# Side-chain replacements in a minibinder against RimM

The target is ribosome maturation factor RimM from an Anaerolineae bacterium.

Target sequence: MGGQRVAAGREPPEFLVVGRVAGPFGVRGEVKVLLDTDFPELVLRATHLFLGDPPVRYPVVQARMQRGMAVLKLLGCEDRAAAEALRGLEVQVRREEAPACGEGEYYYYELIGLQVWSTEGEWLGEVTDVWPTGSNEVLVVRGKGKEWLLPAVEPIVRRVDLEAGRIEVLLLEGLR

Starting binder sequence: MEKLSEEEKEELEKLYEELSERIKKMNLDEYIEFAKEKRDFYRKFFKYRRQEFPLELRRMKVKR

All structures and binding effects here are computed, and only experiments could confirm them.

## Design 1: Y31F

With Y31F, predicted binding to the target is enhanced. In the binder's second helix, Tyr31 hydrogen-bonds to target Thr133 and the Asn136 backbone. Phe31 gives up those bonds but rests against Thr133, Asn136, Val138 and Pro151. This partly nonpolar patch seems to suit the ring better without its hydroxyl. Y31F joins the parent sequence, the best design so far.

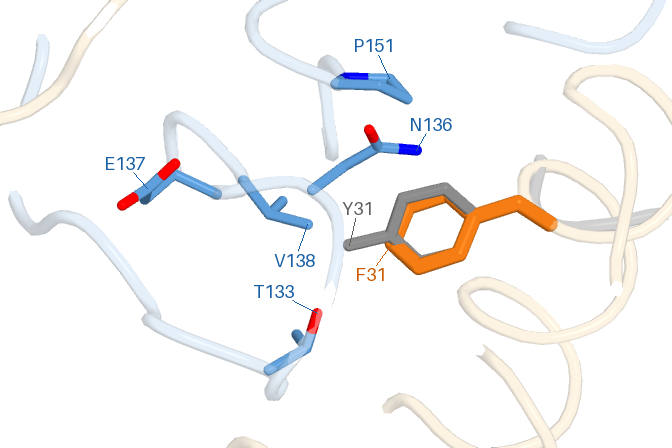
Y31F, with the old side chain in gray, the new in orange, and target Thr133, Asn136, Val138 and Pro151 in blue. Only one of the repeated predictions is pictured each time, with dashes for its possible hydrogen bonds; the text follows the consensus of the predictions, so the two can differ.

## Design 2: I32F and R64M

Against the parent sequence, the predicted outcome for I32F with R64M is a loss. In the second helix, Phe32 keeps target Leu175 but trades Gly174 for Pro151 and Ile156. At the binder's end, Met64 leaves target Glu154 for Val157, Arg158 and Arg159. Binder Leu28 loses target Pro151, so the larger ring may displace a neighbor, but either replacement could be responsible. Neither is kept.

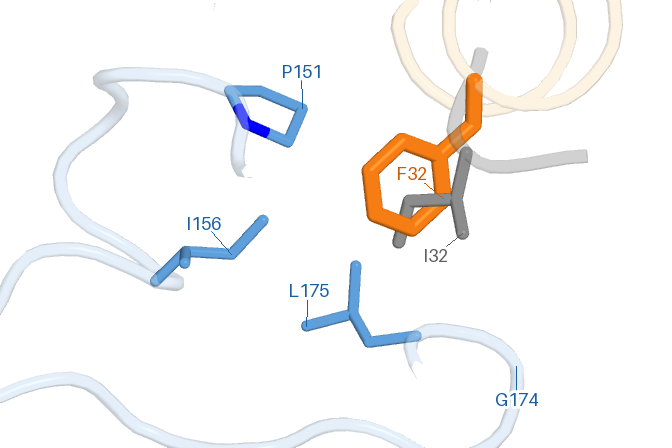
I32F beside target Pro151, Ile156, Gly174 and Leu175.

## Design 3: F31L and F53W

F31L with F53W is predicted to impair binding severely. Leu31 retains target Asn136 and Pro151 but loses Thr133 and Val138, and binder Ser20 loses its hydrogen bond to Thr133. Trp53, in the loop after the second helix, touches target Leu34 as phenylalanine does. Underfilling at position 31 is the likelier cause, though it is not tested alone. Both are dropped.

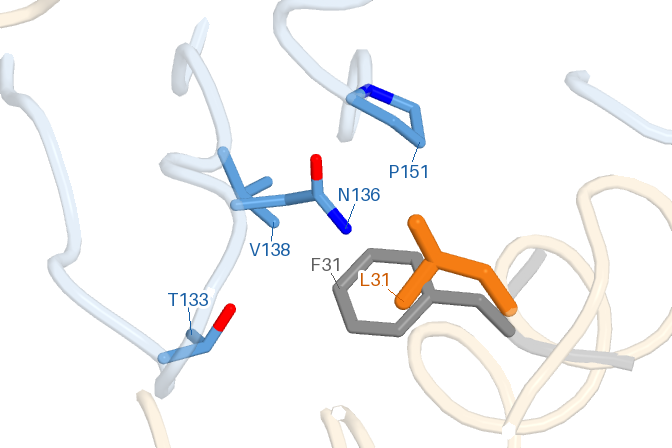
F31L beside target Thr133, Asn136, Val138 and Pro151.

## Design 4: R58K

In the presence of R58K, modelled binding appears unaffected. In the binder's loop, lysine preserves the salt bridge to target Asp36 and the backbone pairing with Tyr108. It loses the bridge to Asp38, which therefore seems dispensable. The parent sequence keeps Arg58.

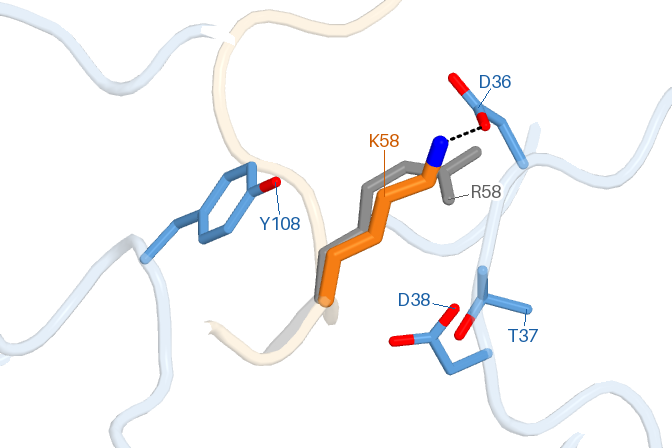
R58K with target Asp36, Thr37, Asp38 and Tyr108.

## Design 5: R64K

The computed outcome for R64K, relative to the parent sequence, is a wash. Either positive side chain at the binder's tip lies against target Glu154, so little changes. Arg64 stays.

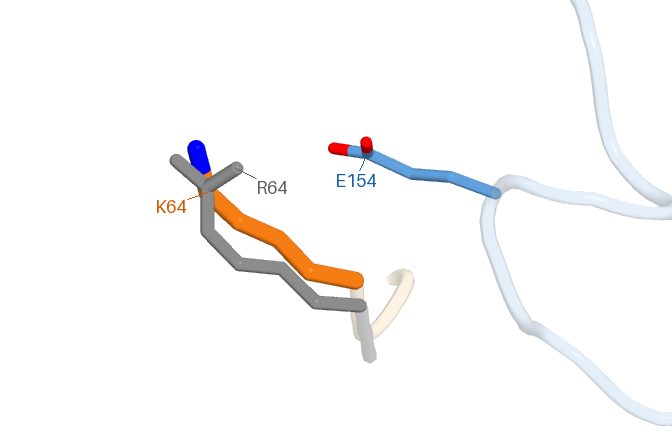
R64K next to target Glu154.

## Design 6: L28V

L28V is predicted to impair binding. Early in the second helix, Leu28 spans target Pro151, Val153, Pro155 and Ile156, whereas valine reaches only Val153. The shorter side chain probably leaves this hydrophobic patch poorly covered, and valine is also less suited to helices. Leu28 is retained.

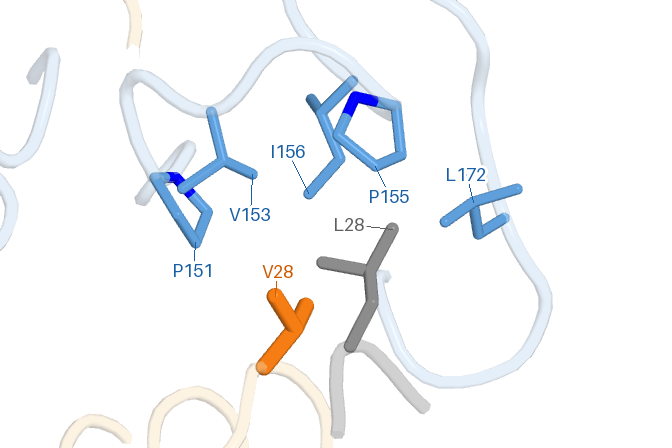
L28V among target Pro151, Val153, Pro155 and Ile156.

## Design 7: K38N and R58K

With K38N and R58K, predicted binding is essentially unchanged. Position 38, in the second helix, has no lasting contact with the target as lysine or asparagine. Lys58 again holds target Asp36 and Tyr108 while giving up the Asp38 salt bridge. Neither is carried forward.

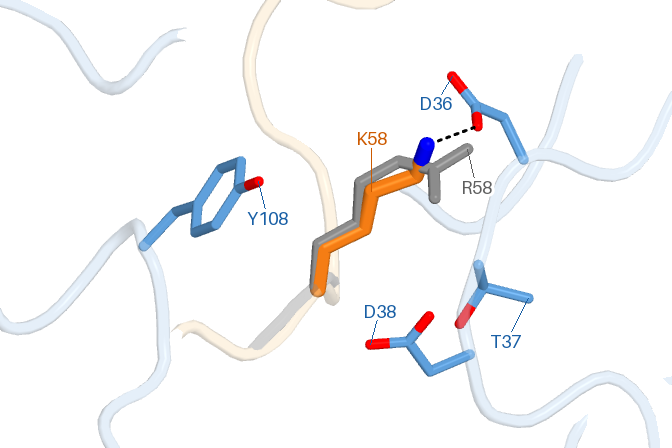
R58K near target Asp36, Thr37, Asp38 and Tyr108.

## Design 8: F31H and P54R

Compared with the parent sequence, F31H with P54R is a predicted loss. His31 hydrogen-bonds to target Thr133 but loses the nonpolar Val138 and Pro151. In the binder's loop, Pro54 merely touches target Glu90, while Arg54 forms salt bridges to Asp53 and Glu90 and hydrogen bonds to Gly52 and Gln92. The lost packing may outweigh these polar gains, although removing proline could also cost loop rigidity. Both are discarded.

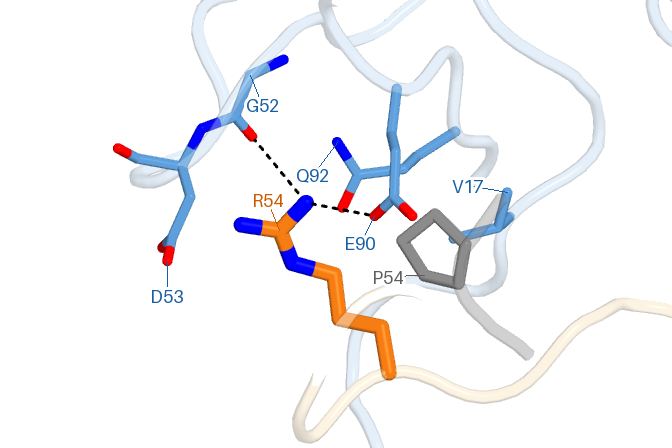
P54R, with the old binder laid onto the new pose, near target Val17, Gly52, Asp53, Glu90 and Gln92.

## Design 9: Y16H and E33F

Y16H with E33F appears to have no effect on computed binding. In the first helix, Tyr16 hydrogen-bonds to the target's Pro132 backbone and leans on Thr133, while histidine only grazes them. In the second helix, Glu33 brushes target Gly174, and phenylalanine finds no stable partner. Neither position seems to contribute much, and the parent sequence stands.

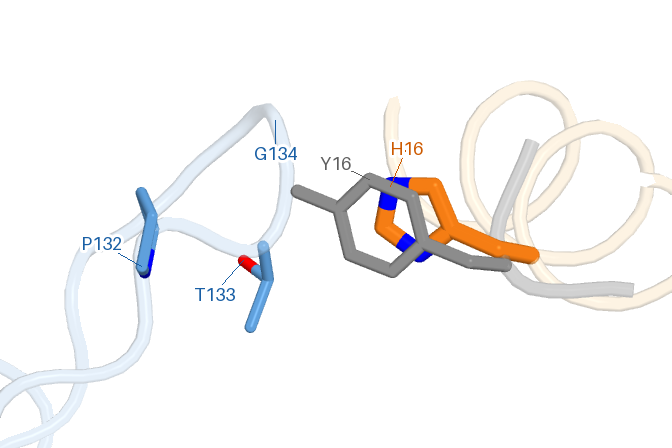
Y16H beside target Pro132, Thr133 and Gly134.

## Design 10: K63R and R64K

In the presence of K63R and R64K, predicted binding holds level. In the binder's tail, Arg63 loses lysine's hydrogen bond to target Ser135 but preserves the backbone pairing with Ala152 and Glu154. Lys64 only skims Glu154. The main chain may be what secures this end. Neither replacement is adopted.

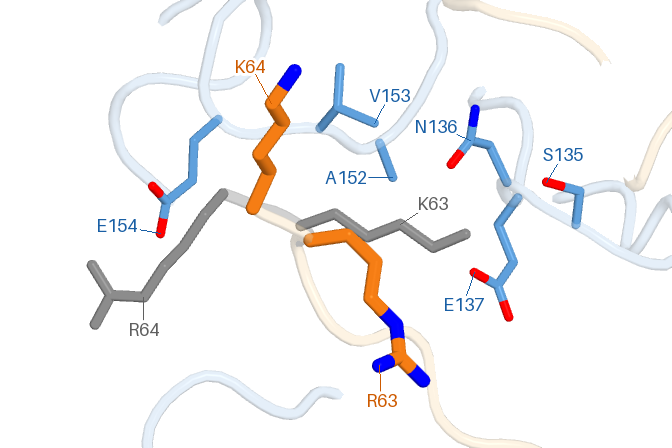
K63R and R64K with target Ser135, Ala152 and Glu154.

## Design 11: Y16S

The modelled outcome for Y16S against the parent sequence is a wash. Serine loses the tyrosine's contacts with target Pro132 and Thr133, and binder Ser20 loses its bond to Thr133 too. As with histidine, the tyrosine's contacts seem expendable. Tyr16 remains.

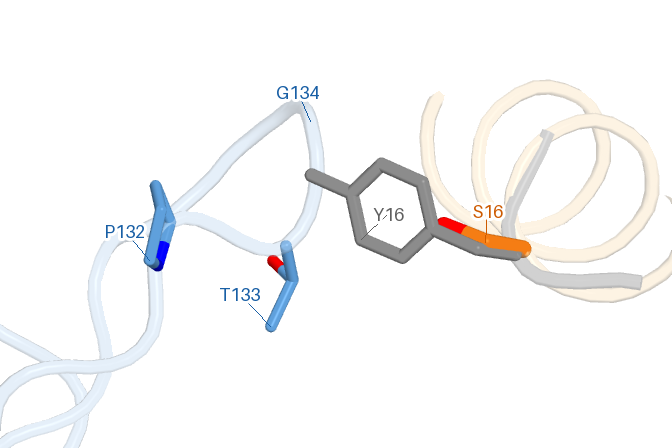
Y16S beside target Pro132, Thr133 and Gly134.

## Design 12: I32E

I32E is predicted to impair binding greatly. Binder Ile32 sits against target Gly174 and Leu175. Glutamate keeps only Leu175, and binder Lys36 loses its hydrogen bond to the Gly174 backbone. The likely penalty is a charge drawn out of water onto a nonpolar surface with no partner on the target. Ile32 stays.

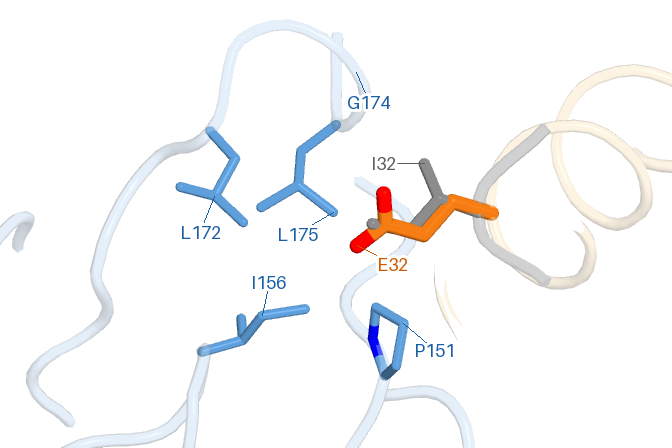
I32E among target Pro151, Ile156, Leu172, Gly174 and Leu175.

## Design 13: R43Y and K63Y

With R43Y and K63Y, computed binding is diminished. In the second helix, Tyr43 still meets target Trp131 and removes a like-charge pairing with Arg142, but exchanges the Glu147 salt bridge for hydrogen bonds to Arg142 and Glu147. In the tail, Tyr63 loses the bonds to target Ser135 and Ala152. Either change could explain the decline, and neither is kept.

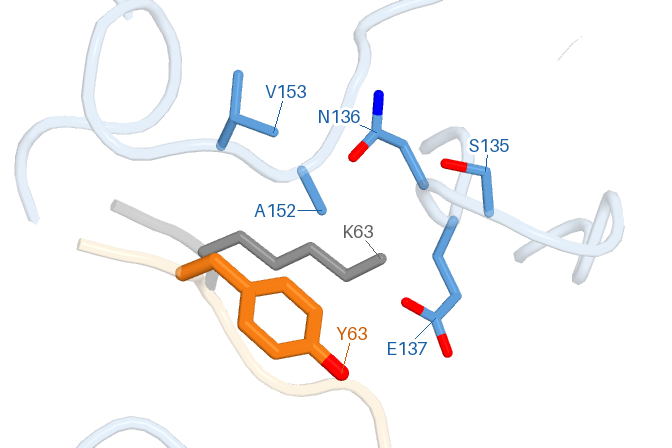
K63Y near target Ser135, Asn136, Glu137, Ala152 and Val153.

## Design 14: E56T and L57G

Relative to the parent sequence, the predicted outcome for E56T with L57G is a gain. In the binder's loop, Glu56 hardly engages the target, whereas Thr56 nestles against Pro13 and Leu16 and hydrogen-bonds to the Val17 backbone. Gly57 surrenders leucine's packing with target Leu16, Val18, Phe39, Ala98 and Tyr107, and its backbone pairs with Val17 in place of Asp38.

Removing so much hydrophobic contact is usually costly. Glycine's flexibility may let the loop settle more favorably, and threonine removes a negative charge near an acidic stretch of the target. Their contributions cannot be separated, and both join the parent sequence.

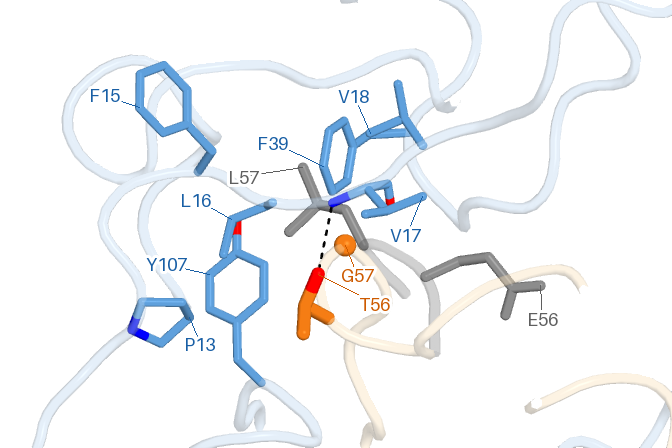
E56T and L57G with target Pro13, Leu16, Val17, Val18, Phe39 and Tyr107.

## Design 15: F46A and K63R

F46A with K63R appears to leave predicted binding unchanged. In the second helix, Ala46 keeps target Trp131 but loses Pro132. Arg63 again drops the bond to target Ser135 while retaining its backbone pairing. The ring at position 46 seems less important than its size suggests. Neither is carried forward.

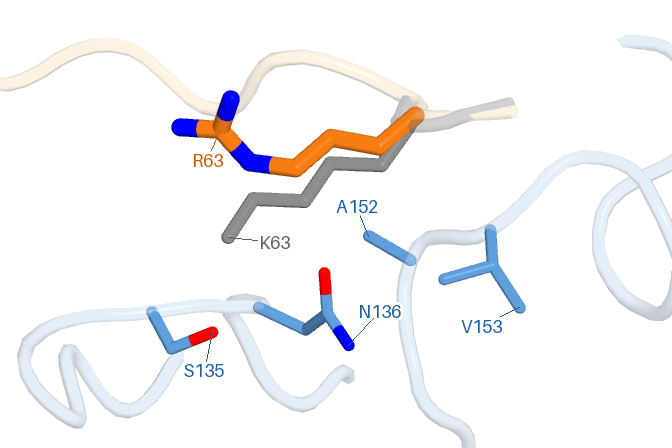
K63R near target Ser135, Asn136, Ala152 and Val153.

## Design 16: R39K

In the presence of R39K, computed binding appears unaffected. In the second helix, lysine still lies along target Leu149 but forgoes arginine's salt bridge to Glu147. Binder Arg43 also pairs with that glutamate, which may cushion the loss. Arg39 is retained.

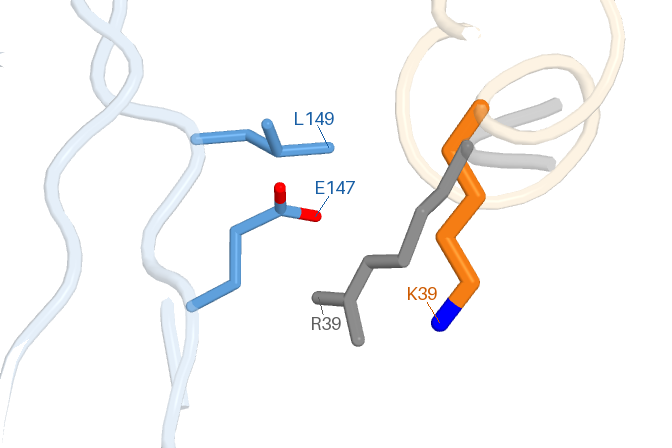
R39K beside target Glu147 and Leu149.

## Design 17: K61R

Against the parent sequence, K61R is a predicted wash. In the binder's short strand, Lys61 touches target Glu105, and arginine adds a salt bridge to it. Binder Arg59 already pairs with Glu105, so another positive partner may add little. Lys61 stays.

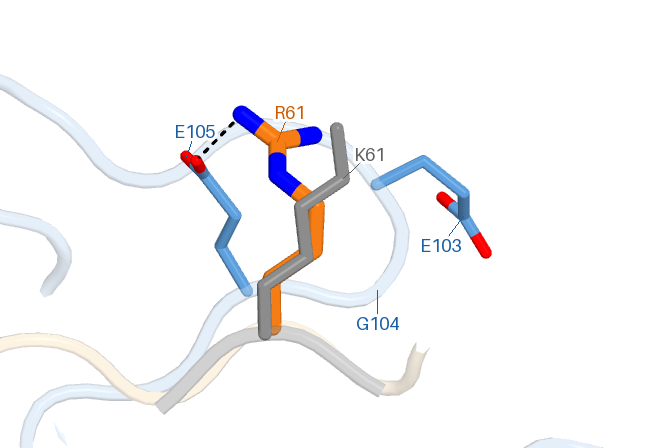
K61R beside target Glu103, Gly104 and Glu105.

## Design 18: R64K

R64K, now made alongside Thr56 and Gly57, is predicted to have no effect on binding. Arginine rests on target Glu154, while lysine only brushes Glu154 and Pro155, consistent with a loosely held terminus. The replacement is not adopted.

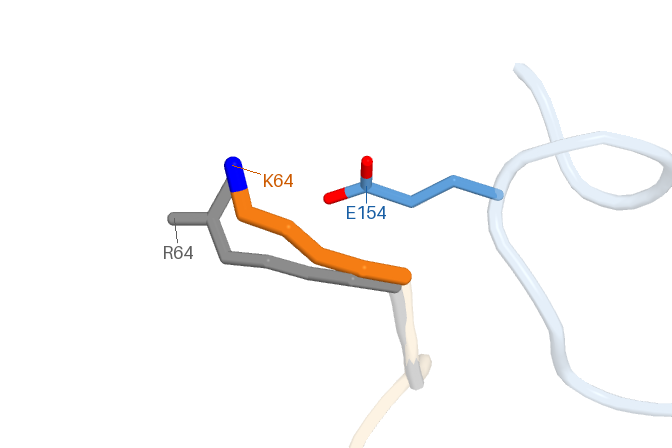
R64K beside target Glu154.

## Design 19: M60K and K63N

With M60K and K63N, modelled binding is diminished. From the binder's strand, Met60 fills a largely hydrophobic site formed by target Tyr108, Leu111, Val130, Glu137, Leu139 and Ala152. Lysine keeps the backbone pairing with Tyr106 and forms a salt bridge to Glu137, but abandons the rest. Asn63 trades bonds to target Ser135, Ala152 and Glu154 for Val157 and Arg158. The vacated site and the shifted tail are both plausible causes. Neither replacement is kept.

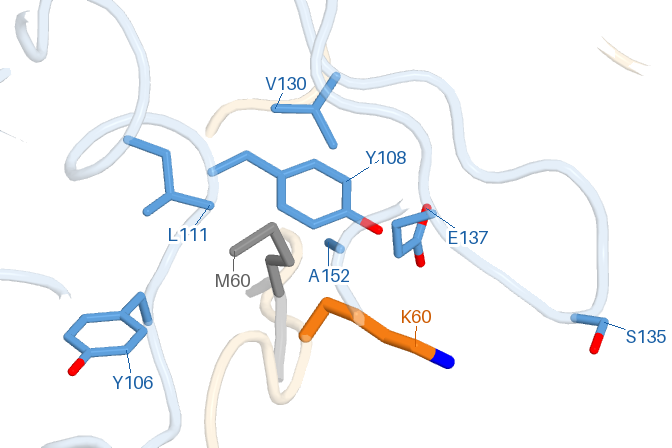
M60K among target Tyr106, Tyr108, Leu111, Val130, Glu137 and Ala152.

## The resulting binder

The best design overall is design 14, which carries Y31F, E56T and L57G and is predicted to bind better than the starting binder.

Final sequence: MEKLSEEEKEELEKLYEELSERIKKMNLDEFIEFAKEKRDFYRKFFKYRRQEFPLTGRRMKVKR

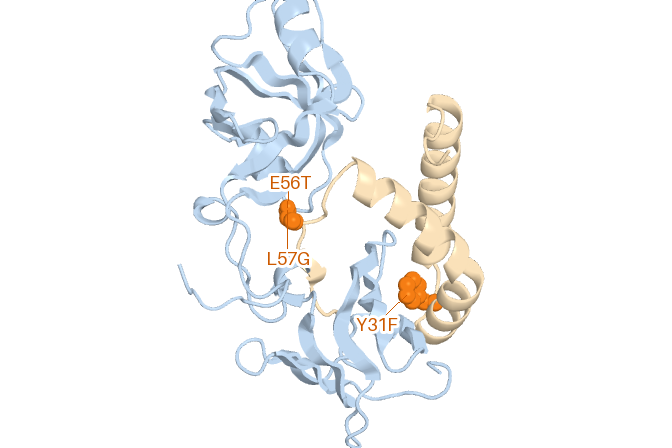
The final complex, with the target in pale blue, the binder in pale orange, and side chains that differ from the start as orange spheres.

## What RimM wants from a binder

The predictions favor well-fitted nonpolar side chains where the binder's second helix meets target Val138, Pro151, Ile156 and Leu175. Leucine outperforms valine at binder position 28, phenylalanine outperforms tyrosine at 31, and isoleucine far outperforms glutamate at 32. Designs with Leu31, His31 or Phe32 also fare worse, though each carries another replacement.

Along the binder's loop, strand and tail, the predictions favor Thr56 with Gly57 against the target's Val17 backbone. Paired replacements suggest keeping Met60 in its hydrophobic site, and lysine or arginine at 63 with its backbone bonded to target Ala152 and Glu154. Similarly tentative evidence supports the helical Arg43 opposite target Glu147.

Binder positions 16, 33, 38 and 46 tolerate the replacements tried, and exchanging lysine and arginine at 39, 58, 61, 63 or 64 changes little. The predictions argue against shrinking Leu28 or Phe31, placing charge on the hydrophobic patches, or counting on an extra salt bridge to repay lost packing.